# Minibinder mutations at the interface with a VRR-NUC domain protein

The target is a VRR-NUC domain-containing protein from Holdemania massiliensis.

Target sequence: MSLRNSKSYKTLEAELEKRLVDKVTNLGGLAWKFTSQGTVGVPDRIILFCGKIFFVEMKAPGKDLREIQQWRKHQLEREGFTVLRLRTKEEVDEFVDHLVHAEIQSQRESERRIAEIFGTKREGDQNAI

Starting binder: MSERGEGVSEEEERELFGRLFRALLEVRDAARRGASREERAEAFERGYAAYIAVQMRVFGMSREDAEANLADERENPDLARRYVERNR

Predicted structure:
Amino acid sequence: MSLRNSKSYKTLEAELEKRLVDKVTNLGGLAWKFTSQGTVGVPDRIILFCGKIFFVEMKAPGKDLREIQQWRKHQLEREGFTVLRLRTKEEVDEFVDHLVHAEIQSQRESERRIAEIFGTKREGDQNAI
Amino acid sequence: MSERGEGVSEEEERELFGRLFRALLEVRDAARRGASREERAEAFERGYAAYIAVQMRVFGMSREDAEANLADERENPDLARRYVERNR
Repeated sequence: MSLRNSKSYKTLEAELEKRLVDKVTNLGGLAWKFTSQGTVGVPDRIILFCGKIFFVEMKAPGKDLREIQQWRKHQLEREGFTVLRLRTKEEVDEFVDHLVHAEIQSQRESERRIAEIFGTKREGDQNAI
Repeated sequence: MSERGEGVSEEEERELFGRLFRALLEVRDAARRGASREERAEAFERGYAAYIAVQMRVFGMSREDAEANLADERENPDLARRYVERNR
């Protein structure tokens, strides 16, 4: 760990990502890495669980999607995918809890509820612009 | 214009992403309609192959690295069957 005594935004996002991946795979899902080492505005992970597909972007607390990431998110949503932004350990845990409850509910209903909580309608709520 | 990966054109990149997205929609749609285990496994295999193609050709990864990015076990020719079995 290169910054043990202070956490950078990259370290916080990496910790959130690891938490997400560990919890999803523990449930038997998949968390395919979807980013390059680069400059592409694609989401960080593709989550596959019981036929549900989510594109997930990890963001440090207080950070929001850049314009290129917002454009990509909109493109994926037009294709019919749910794109999520997870910013805290609590949001990761809540998302995973909703995945677990989806085993009891219809896939369409659980996807709709997850999108309402973590999806597009929340993207701009925290911007002071 | 900067290329992504090993120099594929923007058109090829869009085609590769498009194949991935369509394959992933098929995975979701097969599950939503309650398709057979065989049909769901076939859809997953196509999605896995399309994902690997994006990792290799757009993101420039070796096949070994692309397959190591998965949260699951290493390369396994039965990945589709195992996914369907674990995600009942």

All structures and binding changes here come from a computational model, and none is measured.

## Along the target's strands

Trial 1 puts tyrosine in place of Phe17 and phenylalanine in place of Ala71. According to the prediction, the binder holds the target far worse than the reference (the best design so far, here the starting one). Tyr17 keeps the contact with target Phe34, but the bulky Phe71 loses alanine's contact with target Thr25. The binder shifts, and its Asn87 loses hydrogen bonds to the target backbone.

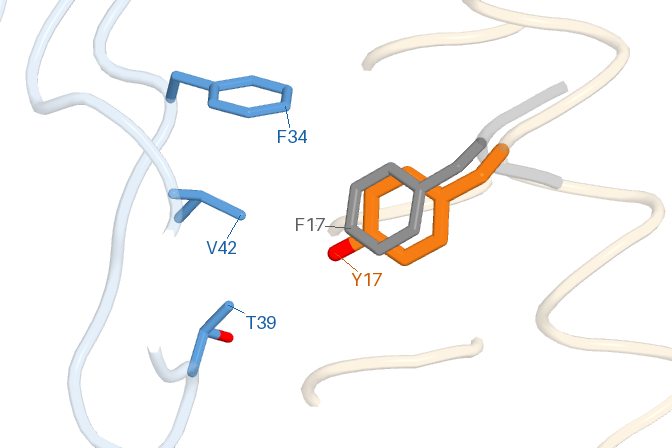
Tyrosine (orange) in place of Phe17 (gray), with target Phe34, Thr39 and Val42 in blue. The close-ups each come from a single predicted structure, whose polar contacts are dashed; the text goes by what most predictions agree on, which may be fewer bonds.

Trial 2 puts asparagine in place of Phe17, phenylalanine in place of Arg28, lysine in place of Gln55 and glutamine in place of Tyr83. Together they make for a far worse predicted binder, with no reliable placement on the target. In the reference, Arg28 and Tyr83 hydrogen-bond to the backbone of target Gly80 and Gly51, respectively. Losing those bonds may contribute.

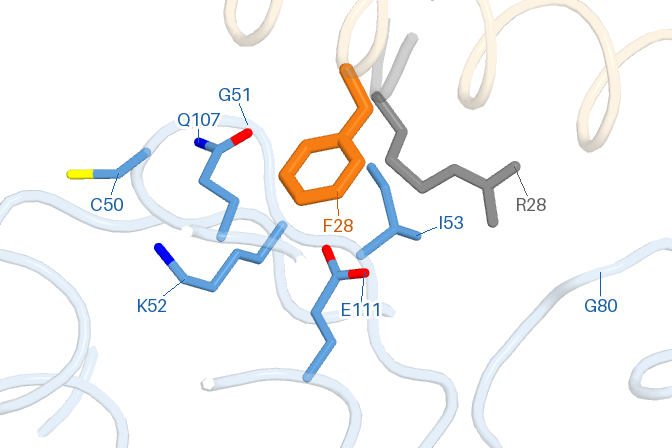
Phenylalanine in place of Arg28, overlaid on the reference pose, with target Ile53, Gly80 and Glu111.

Trial 3, with leucine in place of Arg28, phenylalanine in place of Tyr48, alanine in place of Leu70 and lysine in place of Tyr83, gives a large loss in predicted affinity. Binder Phe48 and Ala70 still meet target Trp32, and Leu28 lies against target Lys52, Ile53 and Phe81. Lys83, however, gives up tyrosine's hydrogen bond and its packing against target Leu30 and Leu48, which may be why the binder shifts.

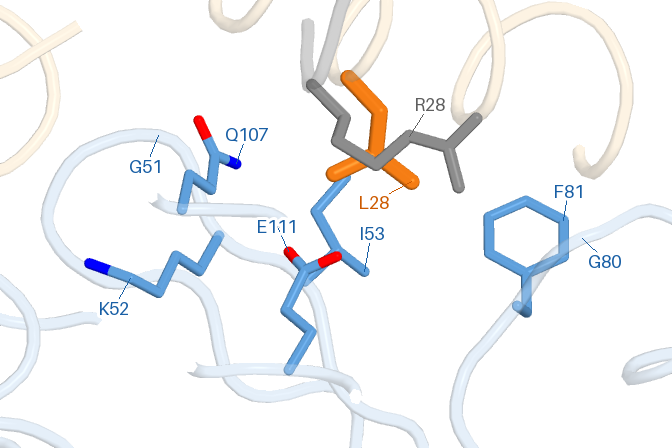
Leucine in place of Arg28, with target Lys52, Ile53 and Phe81.

Trial 4 puts leucine in place of Arg4, leucine in place of Phe59, asparagine in place of Asp72 and threonine in place of Tyr83. The computed effect on binding is unfavorable. Leu59 keeps target Thr35 and Ser36 but no longer reaches Phe34, Asn72 trades target Leu30 for Thr25, and Thr83 makes no lasting contact. The smaller side chains probably cover less hydrophobic surface than the rings they replace.

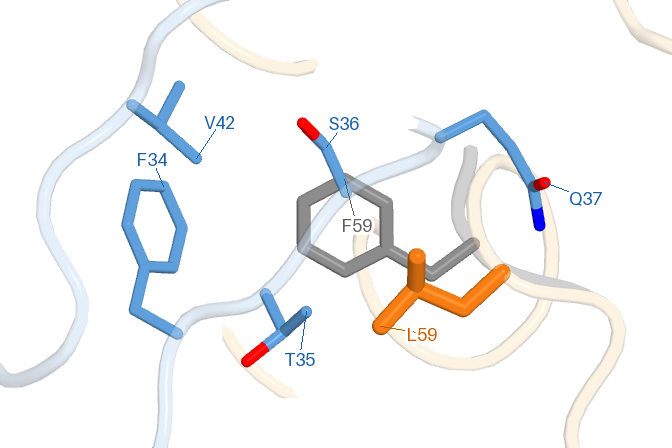
Leucine in place of Phe59, with target Phe34, Thr35 and Ser36.

Trial 5 puts serine in place of Arg4, tyrosine in place of Leu24, valine in place of Phe44 and methionine in place of Gln55. The model predicts a far weaker hold and finds no dependable pose. In the reference, Leu24 sits against target Ile46 and Phe81, and Phe44 against target Leu30 and Trp32. Tyrosine may crowd the first site while valine underfills the second.

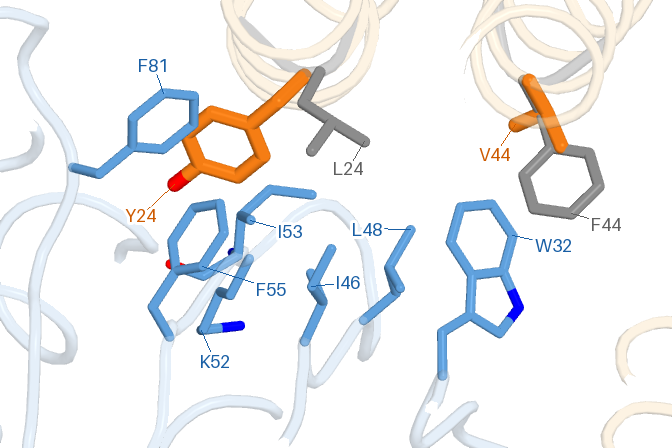
Tyrosine in place of Leu24 and valine in place of Phe44, overlaid on the reference pose, with target Trp32, Ile46 and Phe81.

## The hydrophobic surface from target Trp32 to Phe81

Trial 6 puts phenylalanine in place of Tyr51 and glutamate in place of Arg74, making for a better predicted binder. Tyr51, on the second helix, touches target Trp32 and Lys33 and hydrogen-bonds to the Lys33 backbone. Phe51 loses that bond but adds target Phe34 and Ile46, suggesting that a wholly nonpolar ring fits better. Binder Asn69 takes up a bond to the same backbone, and binder Glu13 forms a salt bridge with target Arg72. Position 74 has no steady contact before or after. Both mutations enter the reference.

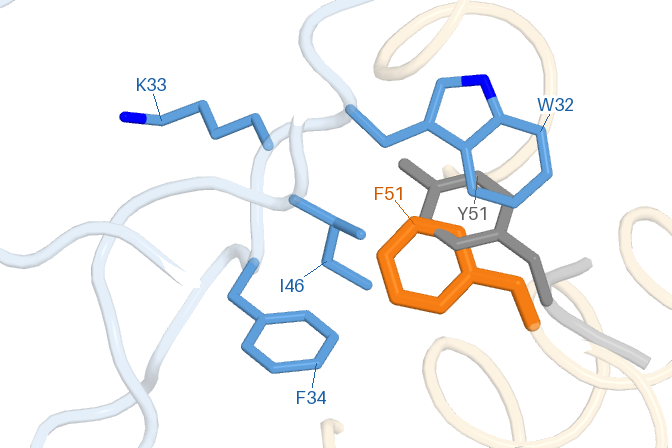
Phenylalanine in place of Tyr51, with target Trp32, Lys33, Phe34 and Ile46.

Trial 7, with leucine in place of both Phe21 and Phe51, brings a large predicted affinity loss. Leu21 keeps target Leu76 and Phe81 and adds Glu79, while Leu51 loses target Lys33. The binder shifts, and its Phe17 and Phe59 lose target Val42 and Val40, respectively. Leucine preserves hydrophobicity, so ring size or flatness may matter at one or both positions.

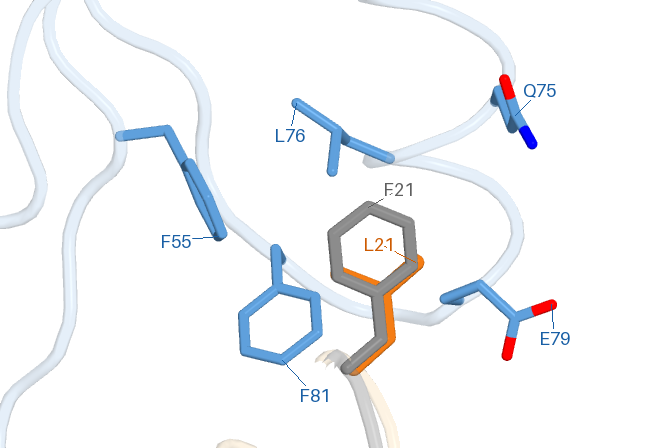
Leucine in place of Phe21, with target Leu76, Glu79 and Phe81.

Trial 8 puts glutamate in place of Leu25, Leu70 and Arg86, and lysine in place of Leu79. The modelled effect on binding is unfavorable. Glu25 still touches target Phe81 but brings its negative charge close to target Glu79, and Glu86 largely withdraws from target Gly28. These costs may outweigh the new hydrogen bond from Glu70 to target Trp32.

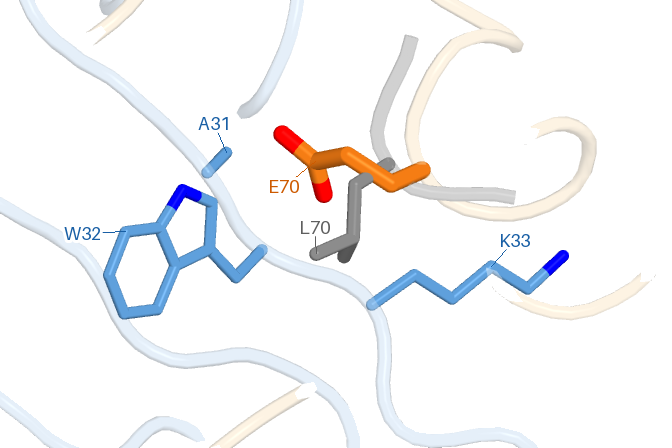
Glutamate in place of Leu70, with target Ala31, Trp32 and Lys33.

Trial 9 puts tyrosine in place of Leu24 and arginine in place of Gln55. The binder is predicted to hold far worse, and its placement is uncertain. Tyrosine may be too large for leucine's spot against target Ile46 and Phe81. Alternatively, since Gln55 grazes target Lys33, arginine could bring positive charges together.

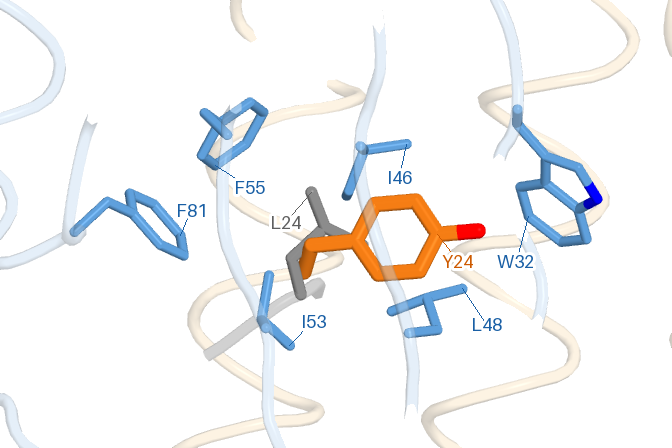
Tyrosine in place of Leu24, with target Ile46, Ile53 and Phe81.

## Target backbone and the loop after Phe34

Trial 10 puts glutamate in place of Arg28, leucine in place of Tyr48 and alanine in place of Leu70, making for a better binder in the model. Where Arg28 bonds to the backbone of target Gly80, Glu28 bonds to that of target Ile53 and rests against Ile53 and the oppositely charged Lys52. Binder Leu48 and Ala70 keep touching target Trp32. Ala70 also hydrogen-bonds to it through the binder backbone, and binder Asn69 pairs backbone to backbone with target Lys33. The new bonds plausibly help, though Ala70 also appears in trial 3 and is no guarantee of a gain. All three mutations carry forward.

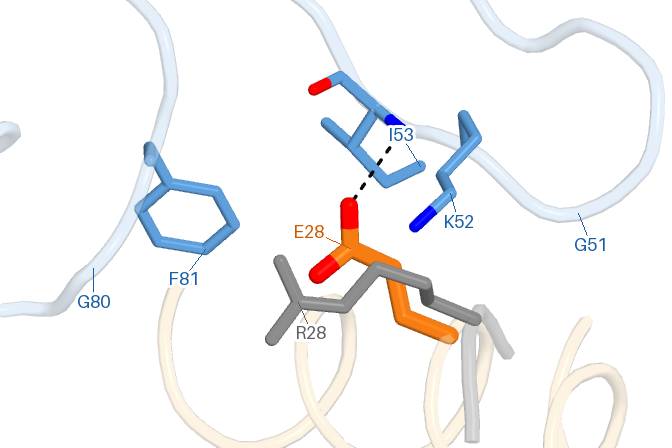
Glutamate in place of Arg28, with target Lys52, Ile53 and Gly80.

Trial 11 puts leucine in place of both Phe17 and Phe51, tryptophan in place of Phe59 and isoleucine in place of Asn87. Predicted affinity falls steeply, and the pose shifts. Leu17 loses the ring's contacts with target Phe34, Val40, Val42 and Arg72, Trp59 loses target Val40, and Ile87 cannot make asparagine's hydrogen bond to target Cys50. Leu51 keeps its partners, yet remains suspect because trial 7 shares it.

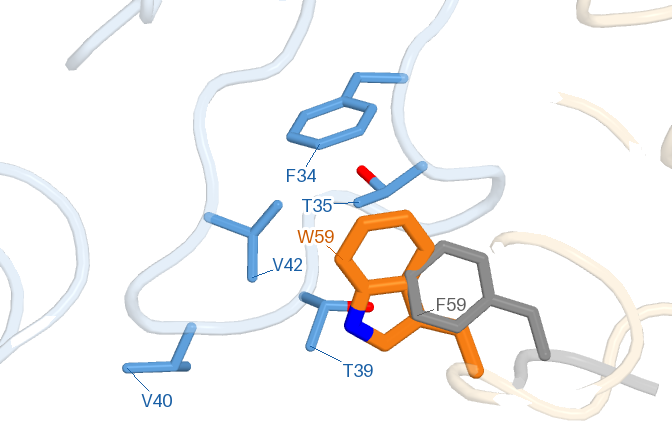
Tryptophan in place of Phe59, with target Phe34, Thr35, Val40 and Val42.

Trial 12 puts leucine in place of Phe17, serine in place of Ala31, proline in place of Asn76 and phenylalanine in place of Leu79. The predicted effect on binding is favorable. Leu17 only brushes the ring's former partners, Ser31 stays against target Gly51, and Pro76 and Phe79 make no lasting contact. Binder Phe51 and Phe59 pick up target Lys33 and Ser36, respectively. The mutated residues' own contacts do not explain the gain, though proline might stiffen its loop. All four mutations join the reference.

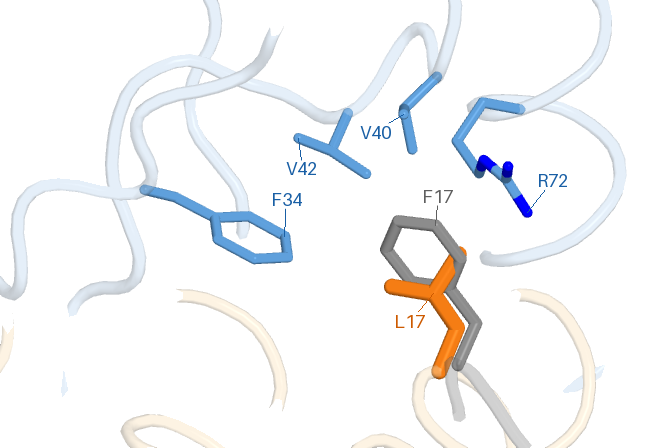
Leucine in place of Phe17, with target Phe34, Val40, Val42 and Arg72.

## Around target Ile46 and the Trp32 strand

Trial 13 puts phenylalanine in place of Glu13, glutamate in place of Leu20, methionine in place of Leu24 and aspartate in place of Phe51. The prediction is a far weaker hold, with no trustworthy pose. In the reference, Leu20 and Phe51 both cover target Phe34. Carboxylates buried there would probably shed water with little compensation.

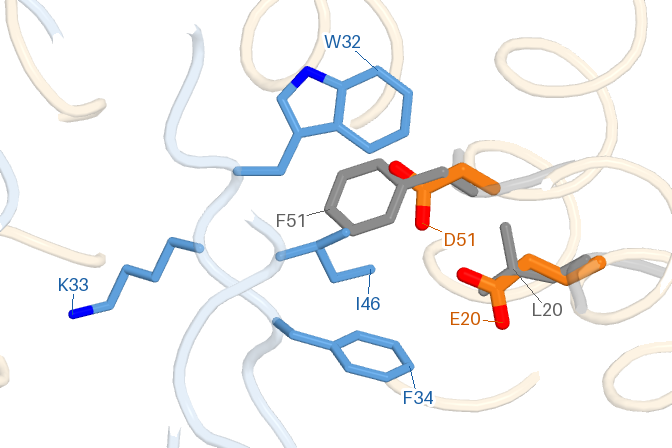
Aspartate in place of Phe51 and glutamate in place of Leu20, overlaid on the reference pose, with target Trp32, Phe34 and Ile46.

Trial 14 puts serine in place of Leu24, arginine in place of Gln55, glutamine in place of Met61 and tyrosine in place of Arg88. These make for a much poorer predicted binder that the model cannot place reliably. Small, polar serine is unlikely to fill leucine's space against target Ile46, Ile53 and Phe81, although Arg55, shared with trial 9, may also be responsible.

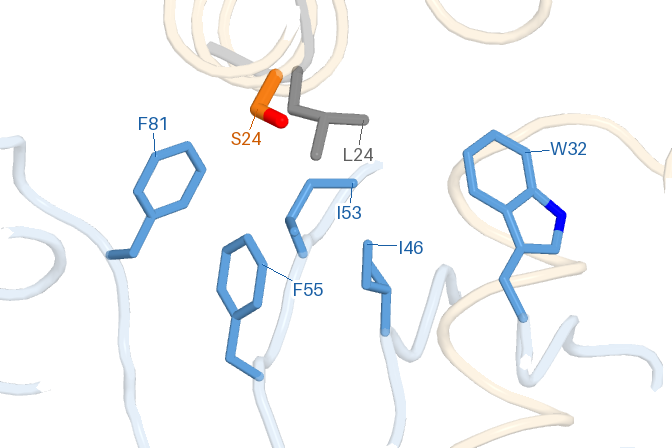
Serine in place of Leu24, overlaid on the reference pose, with target Ile46, Ile53 and Phe81.

Trial 15, with tyrosine in place of Gln55 and glutamate in place of Met61, gives a large loss in computed affinity and an uncertain pose. Gln55 only skims target Lys33, Phe34 and Thr35, and Met61 only Thr35. Such light contacts do not explain the loss; there may be little room for a ring at position 55.

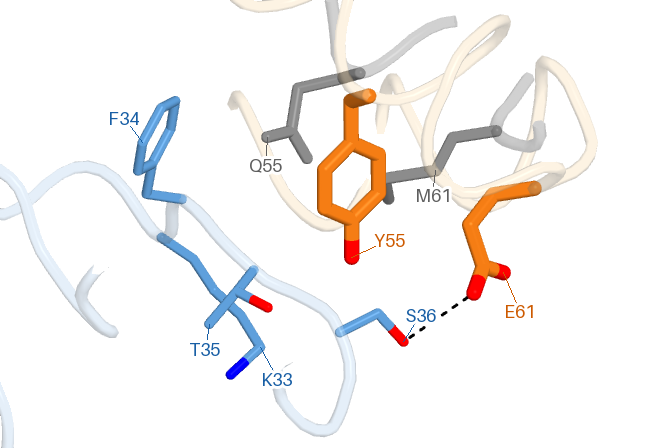
Tyrosine in place of Gln55 and glutamate in place of Met61, with target Lys33, Phe34 and Thr35.

Trial 16 puts alanine in place of Glu13, asparagine in place of Leu24 and serine in place of Asn87. The expected effect on binding is strongly unfavorable, and the binder adopts a different pose. Asn24 leaves target Ile46, Ile53 and Phe81 for target Leu48, while Ser87 loses target Cys50. A polar amide seems ill suited to leucine's hydrophobic site.

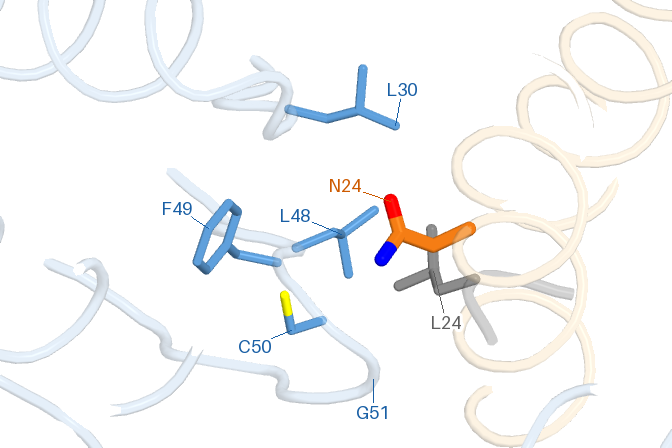
Asparagine in place of Leu24, with the reference binder overlaid on the new pose beside target Leu30, Leu48 and Cys50.

Trial 17 puts lysine in place of Ser31 and aspartate in place of Phe51. According to the model, the binder holds far worse and has no well-defined placement. Aspartate removes the ring lying against target Trp32, Lys33, Phe34 and Ile46, a likely cause shared with trial 13. Lysine may also be too long where Ser31 meets target Gly51.

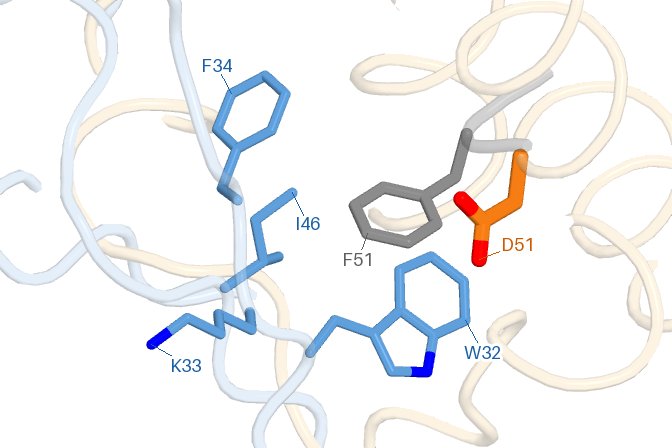
Aspartate in place of Phe51, overlaid on the reference pose, with target Trp32, Lys33, Phe34 and Ile46.

Trial 18, with alanine in place of Gly47, tyrosine in place of Leu48 and proline in place of Asp72, leaves predicted affinity about level. Tyr48 rests on target Trp32 as leucine does, and Ala47, like glycine, only grazes it. Pro72 gains target Leu30, perhaps offset by binder Glu73 approaching the like charge of target Asp22. The reference is unchanged.

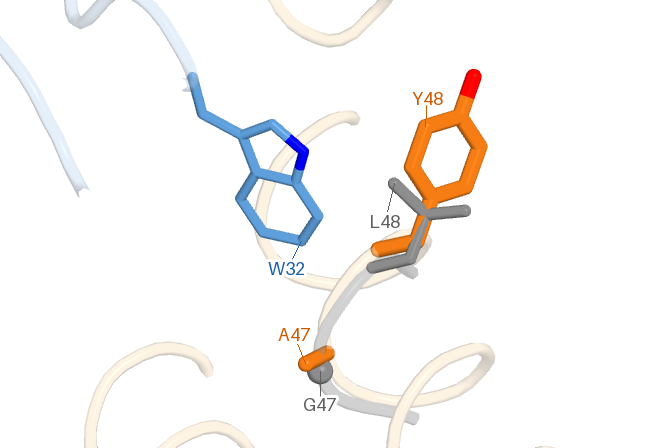
Tyrosine in place of Leu48 and alanine in place of Gly47, with target Trp32.

## The whole interface

The best design comes from trial 12, includes the mutations of trials 6 and 10, and is predicted to bind far better than the start.

Final binder: MSERGEGVSEEEERELLGRLFRALLEVEDASRRGASREERAEAFERGLAAFIAVQMRVFGMSREDAEANAADEEEPPDFARRYVERNR

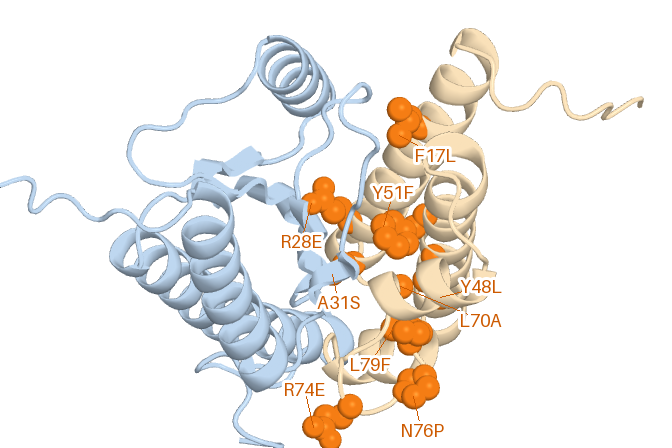
The final complex, with the target pale blue, the binder pale orange and side chains that differ from the start as orange spheres.

The predictions favor a hydrophobic center bordered by hydrogen bonds, although no trial isolates a single mutation. On the binder's first helix, Leu20 covers target Phe34, while Phe21, Leu24 and Leu25 gather around target Phe81. On the second, Phe44 and either leucine or tyrosine at 48 meet target Trp32, and phenylalanine fares best at 51, spanning target Trp32, Phe34 and Ile46. Another phenylalanine is favored at 59, against the target loop from Phe34 to Val42.

At the border, the favored design has Glu28, Asn69 and Asn87 bonding to the backbone of target Ile53, Lys33 and Cys50, respectively, with small side chains at binder positions 31 and 70. The predictions argue against polar residues or tyrosine at binder position 24, leucine or aspartate at 51, and negative charge at 20 or 25. They also favor keeping binder Tyr83 and even the lightly contacting Gln55, since every variant that replaces either is predicted to bind worse.